# Mutating an antibody Fv against a TIGR03643 family protein

The target, a TIGR03643 family protein from Pseudomonadota: MAKPVPRLSADEIERIIATAWDDQPPFDRVLRLHGLNPGQVVQLLKRELTPNAYKVWTARTRGKPGR

The starting Fv, numbered sequentially along each chain: VH: EVKLVESGGGLVQPGGSLRLACATSGFTFEFIRMSWVRQPPGKALEWLGFIKIGRDIDTTEYSASVKGRFTISRDNSQSSLYLQMNTLRAEDSATYYCARRGTRGPEDFDYWGQGTLVTVSA VL: DIVMTQSPSSLAVSAGEKVTMNCKSSQSLYDSKLGINYLAWYQQKPGQSPKLLIYWASTRHSGVPDRFTGSGSGTDFALTISSVQAEDLAVYYCKQSLNGTTFGGGTKLEIK

All structures and binding outcomes here are computed predictions, and none has been measured.

## Round 1: VH threonine 28 to serine, proline 106 to serine

Thr28 in CDR-H1 rests against target Arg15, and Pro106 in CDR-H3 against target Trp21. The predicted effect on binding is strongly unfavorable, and no reliable pose emerges. Losing proline's rigid ring may loosen the loop, though the mutations can't be separated.

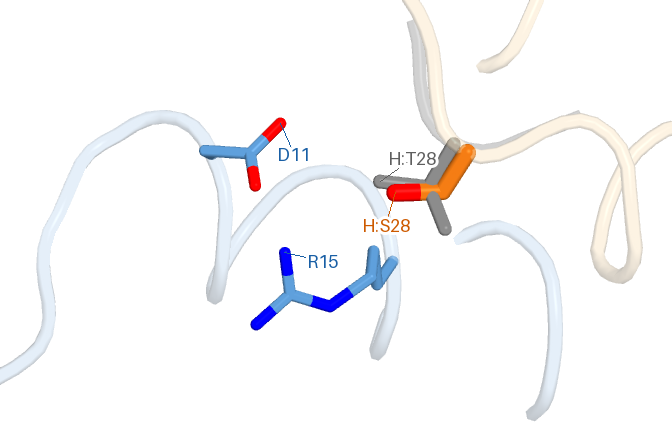
VH threonine 28 to serine near target Asp11 and Arg15, with the old side chain gray, the new one orange and target residues blue. In every panel, a dashed line is a polar contact in that particular model; the text counts only contacts that most of the models share.

## Round 2: VH glycine 54 to histidine, arginine 104 to tyrosine

Gly54's backbone hydrogen-bonds to target Arg29, while Arg104 forms salt bridges with target Glu14 and Glu48. Edited this way, the Fv is expected to bind far less strongly. The pose is uncertain, but two bulky rings may be hard to accommodate.

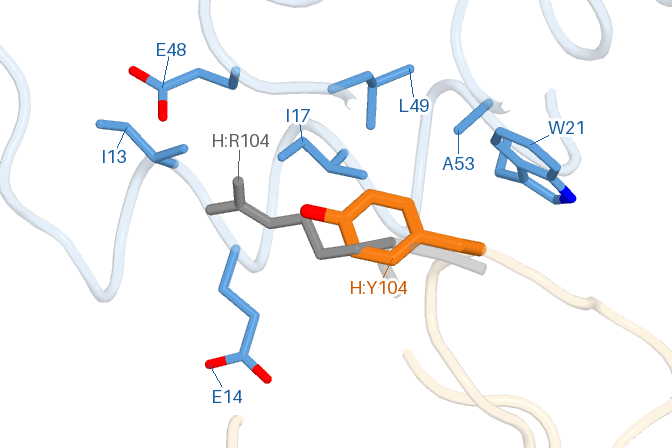
VH arginine 104 to tyrosine near target Glu14, Ile17 and Glu48.

## Round 3: VH phenylalanine 31 to leucine, arginine 101 to histidine, arginine 104 to glutamine

Phe31 lies against target Arg15, Leu33 and His34. Arg101 pairs with target Asp22, and Arg104 with the two glutamates. The computed call is unfavorable. Leu31 only grazes the surface and Arg101's replacement holds nothing steadily, which may outweigh Gln104's hydrogen bonds to the backbone of target Glu48 and Thr50.

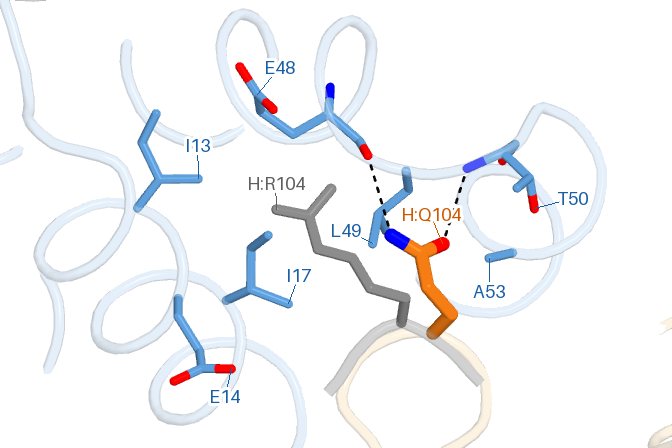
VH arginine 104 to glutamine near target Glu48, Leu49 and Thr50.

## Round 4: VH glycine 54 to isoleucine, proline 106 to glycine; VL leucine 34 to phenylalanine

Gly54 meets target Arg29, Pro106 meets target Trp21, and Leu34 covers target Lys55, Val56 and Ala59. With these mutations, modelled engagement is far worse than the working design's. No dependable pose shows why; crowding and a floppier CDR-H3 are both plausible.

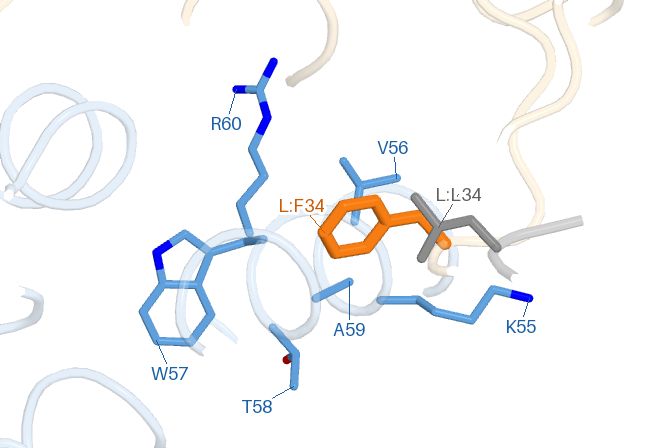
VL leucine 34 to phenylalanine, overlaid on the earlier pose, near target Lys55, Val56 and Ala59.

## Round 5: VH glycine 54 to asparagine, threonine 103 to glutamine; VL tryptophan 56 to glycine

Gly54 bonds to target Arg29, Thr103 hydrogen-bonds to target Glu14 and Trp21, and Trp56 covers target Asn52, Ala53 and Val56. The predicted effect is unfavorable. Asn54 merely leans on Arg29, Gln103 trades the Glu14 bond for contact with target Ala18, and VL Gly56 has no stable contact. Which loss matters is unclear.

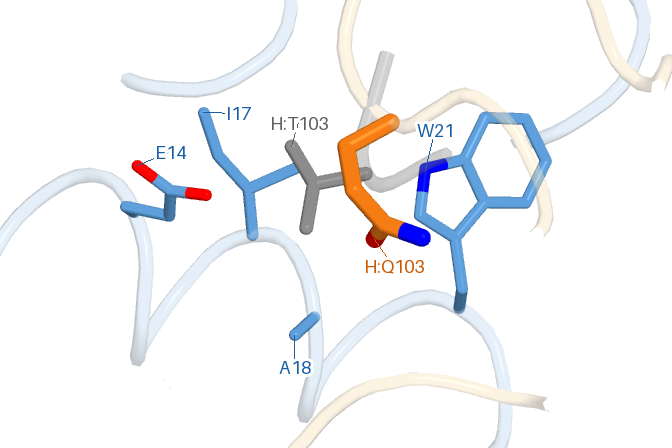
VH threonine 103 to glutamine near target Glu14, Ala18 and Trp21.

## Round 6: VH threonine 28 to arginine, glutamate 107 to aspartate

Thr28 touches target Arg15, and Glu107 forms a salt bridge with target Arg60. This variant is expected to bind less strongly. Its pose is unresolved, but repulsion between Arg28 and Arg15 is a reasonable suspect.

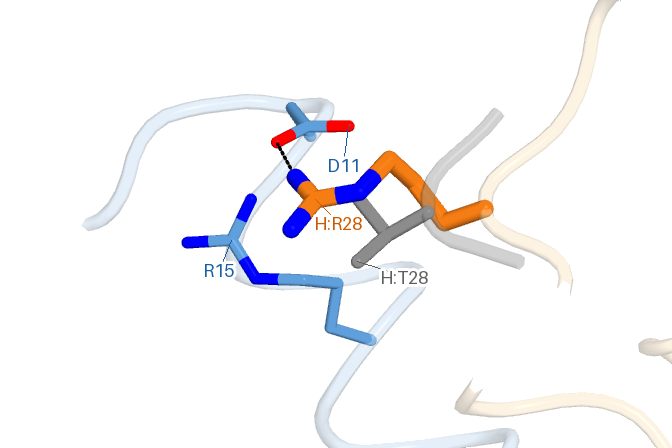
VH threonine 28 to arginine near target Asp11 and Arg15.

## Round 7: VH arginine 33 to serine, arginine 101 to glycine; VL tyrosine 38 to glutamate

Both arginines pair with target Asp22, while Arg33 and Tyr38 also hydrogen-bond to target Arg67. The computed verdict is strongly unfavorable, with no trustworthy pose. Stripping both positive partners from Asp22 is a likely contributor.

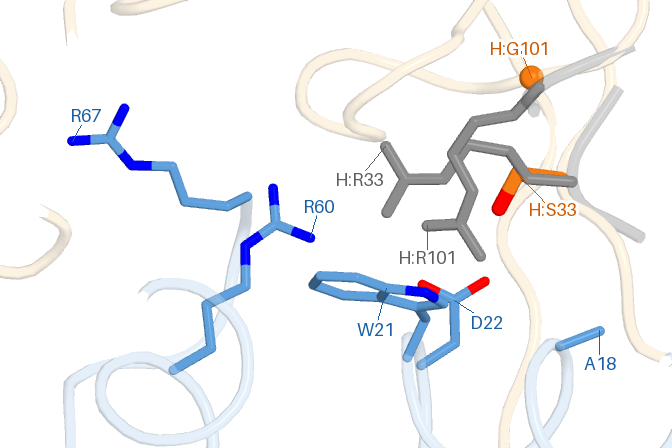
VH arginine 33 to serine and arginine 101 to glycine, overlaid on the earlier pose, near target Asp22, Arg60 and Arg67.

## Round 8: VH threonine 103 to glycine, proline 106 to lysine; VL isoleucine 36 to tyrosine

Thr103 bonds to target Glu14 and Trp21, Pro106 rests on that tryptophan, and Ile36 brushes target Val56. Predicted engagement falls far below the working design's, and no pose is convincing. CDR-H3 may lose the shape that fits around Trp21.

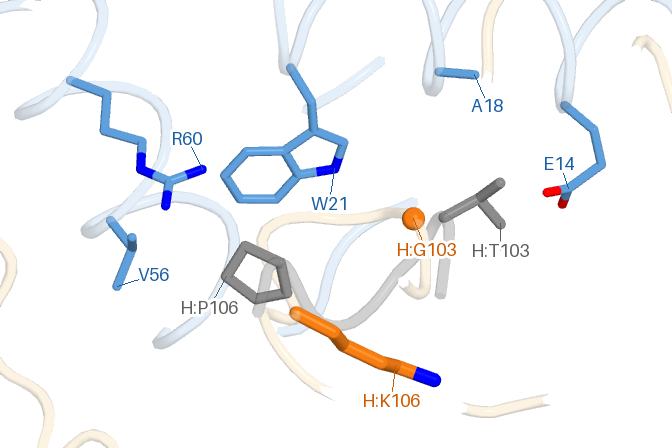
VH threonine 103 to glycine and proline 106 to lysine, overlaid on the earlier pose, near target Glu14, Trp21 and Arg60.

## Round 9: VH phenylalanine 31 to proline, arginine 33 to serine, arginine 101 to tryptophan

Phe31 covers target Arg15, Leu33 and His34, and the arginines hold target Asp22. The modelled effect on binding is unfavorable. Without a reliable pose, I can only infer that losing aromatic packing and both salt bridges is costly.

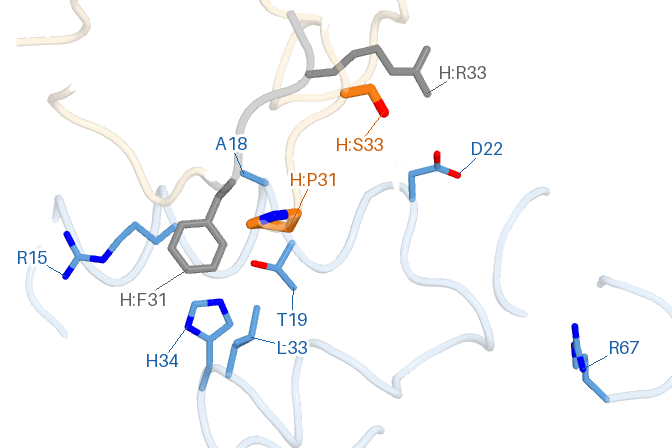
VH phenylalanine 31 to proline and arginine 33 to serine near target Arg15, Asp22, Leu33 and His34.

## Round 10: VH threonine 28 to glutamate, threonine 103 to methionine

Thr28 sits against target Arg15, and Thr103 bonds to target Glu14 and Trp21. The edited Fv is predicted to bind less strongly. Yet Glu28 gains a salt bridge with Arg15, and Met103 lies against Glu14 while keeping the backbone bond to Trp21. These contacts don't readily explain the drop.

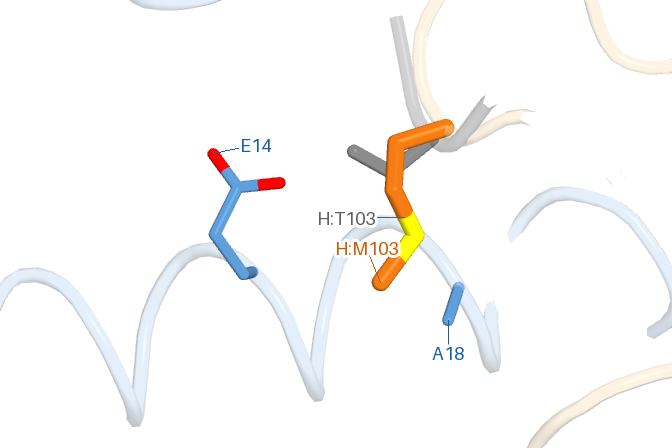
VH threonine 103 to methionine near target Glu14 and Ala18.

## Round 11: VH glycine 54 to alanine, threonine 103 to valine

Gly54 offers its backbone to target Arg29, and Thr103 bonds to target Glu14 and Trp21. The computed call is favorable, so both mutations enter the working design.

Ala54 makes no lasting contact. Val103 keeps the backbone bond to Trp21 and nestles against Glu14 and target Ile17. VH Arg100 now pairs with Glu14, and VH Thr28 bonds to target Asp11. Valine is threonine's shape without the hydroxyl, so it may suit the nonpolar Ile17 while Arg100 satisfies the charge, though Ala54 could also contribute.

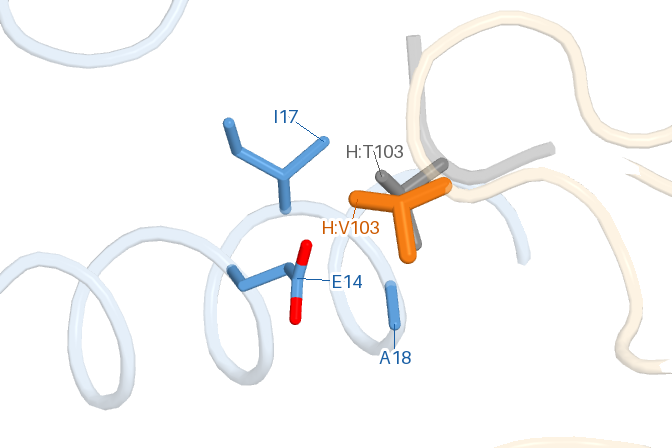
VH threonine 103 to valine near target Glu14, Ile17 and Ala18.

## Round 12: VH threonine 28 to asparagine, valine 103 to glutamate, arginine 104 to tyrosine

Thr28 contacts target Asp11 and Arg15, Val103 contacts target Glu14 and Ile17, and Arg104 pairs with target Glu48. Modelled engagement is far worse than the working design's, with no credible pose. Adding an acid and removing a base beside two target glutamates probably creates repulsion.

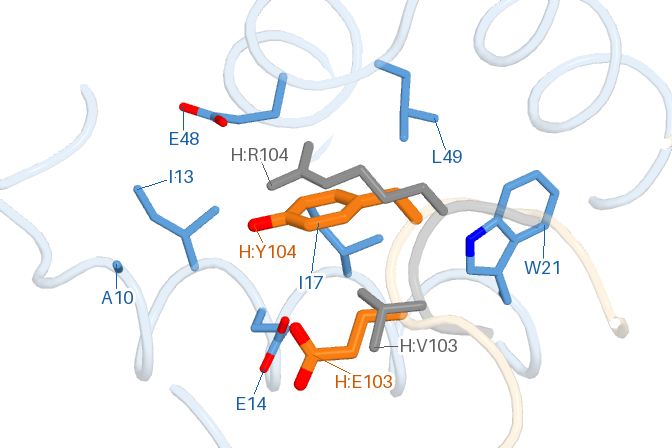
VH valine 103 to glutamate and arginine 104 to tyrosine, overlaid on the earlier pose, near target Glu14, Ile17 and Glu48.

## Round 13: VH valine 103 to methionine, arginine 104 to glutamine; VL aspartate 31 to histidine

Val103 sits on target Glu14 and Ile17, Arg104 pairs with target Glu48, and Asp31 has no steady partner. The predicted effect is about neutral, so the working design stays. Met103 also reaches target Ala18, Gln104 bonds to the backbone of target Glu48 and Thr50, and His31 remains unengaged. The new contacts may offset the lost salt bridge.

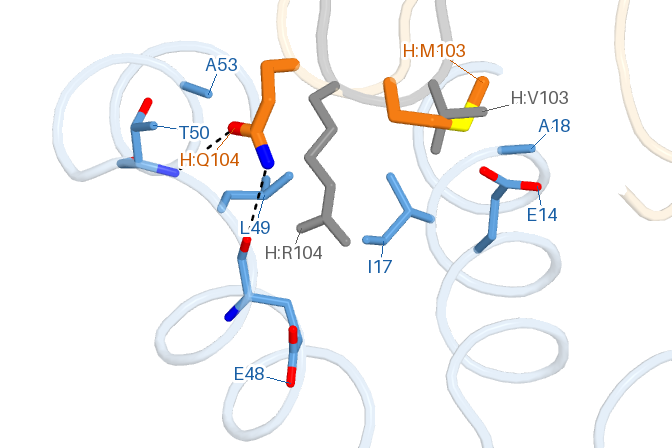
VH valine 103 to methionine and arginine 104 to glutamine near target Ile17, Ala18, Glu48 and Thr50.

## Round 14: VH threonine 28 to serine; VL threonine 59 to aspartate, asparagine 99 to arginine

Thr28 bonds to target Asp11 and touches target Arg15, Thr59 skims target Asn52, and Asn99 has no stable contact. This Fv is expected to bind more strongly, and all three mutations carry forward.

Ser28 keeps Asp11 and adds a hydrogen bond to Arg15, Asp59 hydrogen-bonds to Asn52, and Arg99 stays unengaged. The added polar contacts plausibly share the credit. Ser28's presence here also casts more suspicion on Ser106 in round 1.

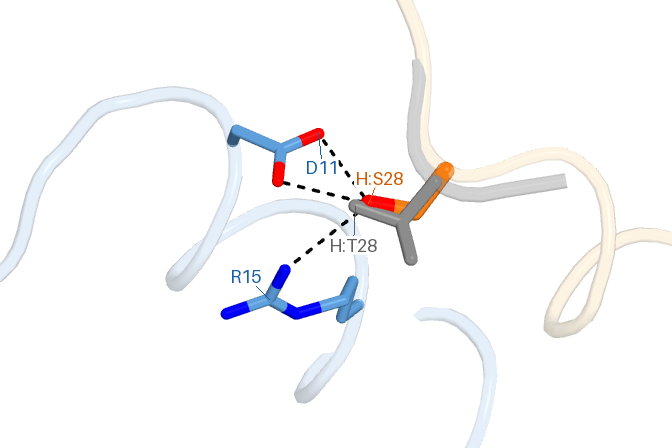
VH threonine 28 to serine near target Asp11 and Arg15.

## Round 15: VH glutamate 107 to arginine; VL leucine 98 to asparagine

Glu107 pairs with target Arg60, while Leu98 has no regular partner. The computed call is roughly neutral, and neither mutation is kept. Neither new residue holds the target, so the Arg60 bridge seems dispensable here. VH Arg55 also takes over from VH Arg101 at target Asp22.

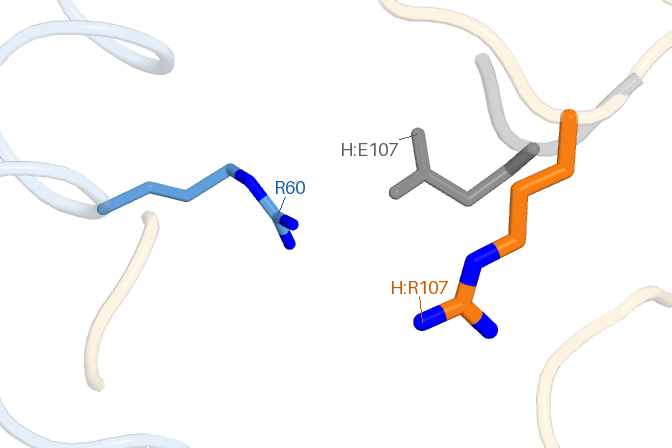
VH glutamate 107 to arginine near target Arg60.

## Round 16: VH arginine 33 to proline, aspartate 56 to asparagine

Arg33 forms a salt bridge with target Asp22, and Asp56 forms one with target Arg29. Predicted engagement is worse than the working design's. Pro33 scarcely reaches Asp22, and Asn56 hydrogen-bonds to target Arg32 instead. Losing two charge pairs is the likely cost.

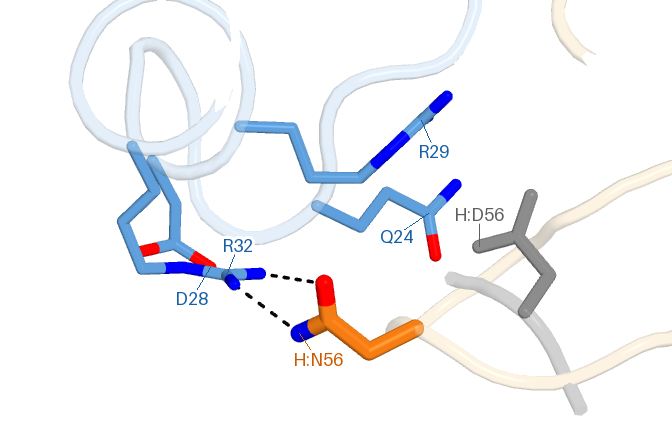
VH aspartate 56 to asparagine, with the old binder overlaid on the new pose, near target Arg29 and Arg32.

## Round 17: VH arginine 55 to leucine; VL tyrosine 55 to serine, tryptophan 56 to serine

Arg55 grazes target Arg29 and Leu33, framework Tyr55 grazes target Thr50, and Trp56 covers target Trp21, Ala53 and Val56. The modelled effect is favorable, and all three join the working design.

Leu55 lies along Arg29 and bonds to it through the backbone, perhaps helped by removing a positive charge beside that arginine. The serines hardly touch the target, but VL Leu34 and Ile36 pick up target Val56 and Asn52. The tryptophan therefore looks replaceable in this combination.

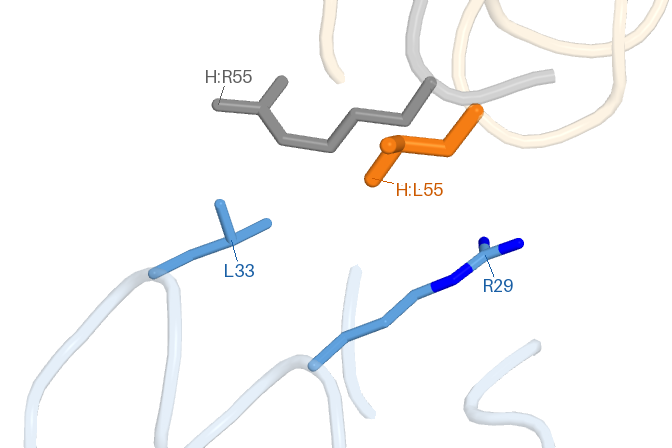
VH arginine 55 to leucine near target Arg29 and Leu33.

## Round 18: VH phenylalanine 50 to valine, proline 106 to leucine; VL aspartate 59 to alanine

Phe50 has no steady contact, Pro106 rests on target Trp21, and Asp59 hydrogen-bonds to target Thr50 and Asn52. The variant is predicted to bind less strongly, so it is dropped. Leu106 leaves Trp21 for target Asn52, Ala53 and Val56, while Val50 and Ala59 hold nothing. The lost ring packing and hydrogen bonds probably outweigh the new contacts.

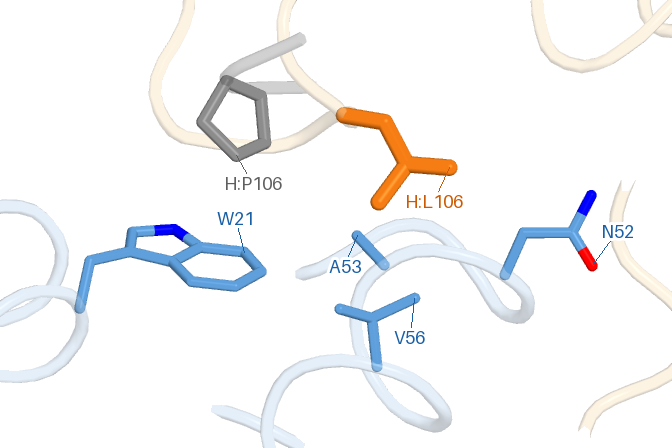
VH proline 106 to leucine, with the old binder overlaid on the new pose, near target Trp21, Asn52, Ala53 and Val56.

## The final design

The best design combines rounds 11, 14 and 17. It is predicted to bind far better than the start, with a confidently modelled interface.

Its sequence: VH: EVKLVESGGGLVQPGGSLRLACATSGFSFEFIRMSWVRQPPGKALEWLGFIKIALDIDTTEYSASVKGRFTISRDNSQSSLYLQMNTLRAEDSATYYCARRGVRGPEDFDYWGQGTLVTVSA VL: DIVMTQSPSSLAVSAGEKVTMNCKSSQSLYDSKLGINYLAWYQQKPGQSPKLLISSASDRHSGVPDRFTGSGSGTDFALTISSVQAEDLAVYYCKQSLRGTTFGGGTKLEIK

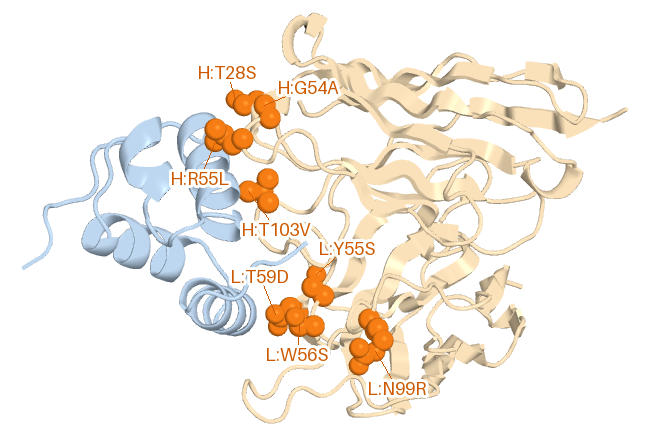
The final complex, with the target pale blue, the binder pale orange and side chains that differ from the start as orange spheres.

## What this target wants

Every round combines mutations, so individual preferences are inferences. The predictions favor positive partners for the target's acids: VH Arg33 and Arg101 at Asp22, and VH Arg100 at Glu14. VH Arg104 pairs with target Glu48, although glutamine can stand in alongside VH Met103.

For packing, they favor VH Pro106 on target Trp21, nonpolar valine or methionine at VH 103 by target Ile17, and aromatic VH Phe31 by target Arg15 and His34. Aliphatic VL Leu34 and Ile36 cover the helix around target Val56.

Around the edges, they favor small, polar VH Ser28 at target Asp11 and Arg15, and VL Asp59 at target Thr50 and Asn52. Near target Arg29, the preferred VH run is small Ala54, uncharged Leu55 and acidic Asp56.

The predictions argue against replacing VH Pro106 or stripping the arginines from target Asp22. They also disfavor anything larger than alanine at VH 54, glycine or glutamate at VH 103, and tyrosine at VH 104.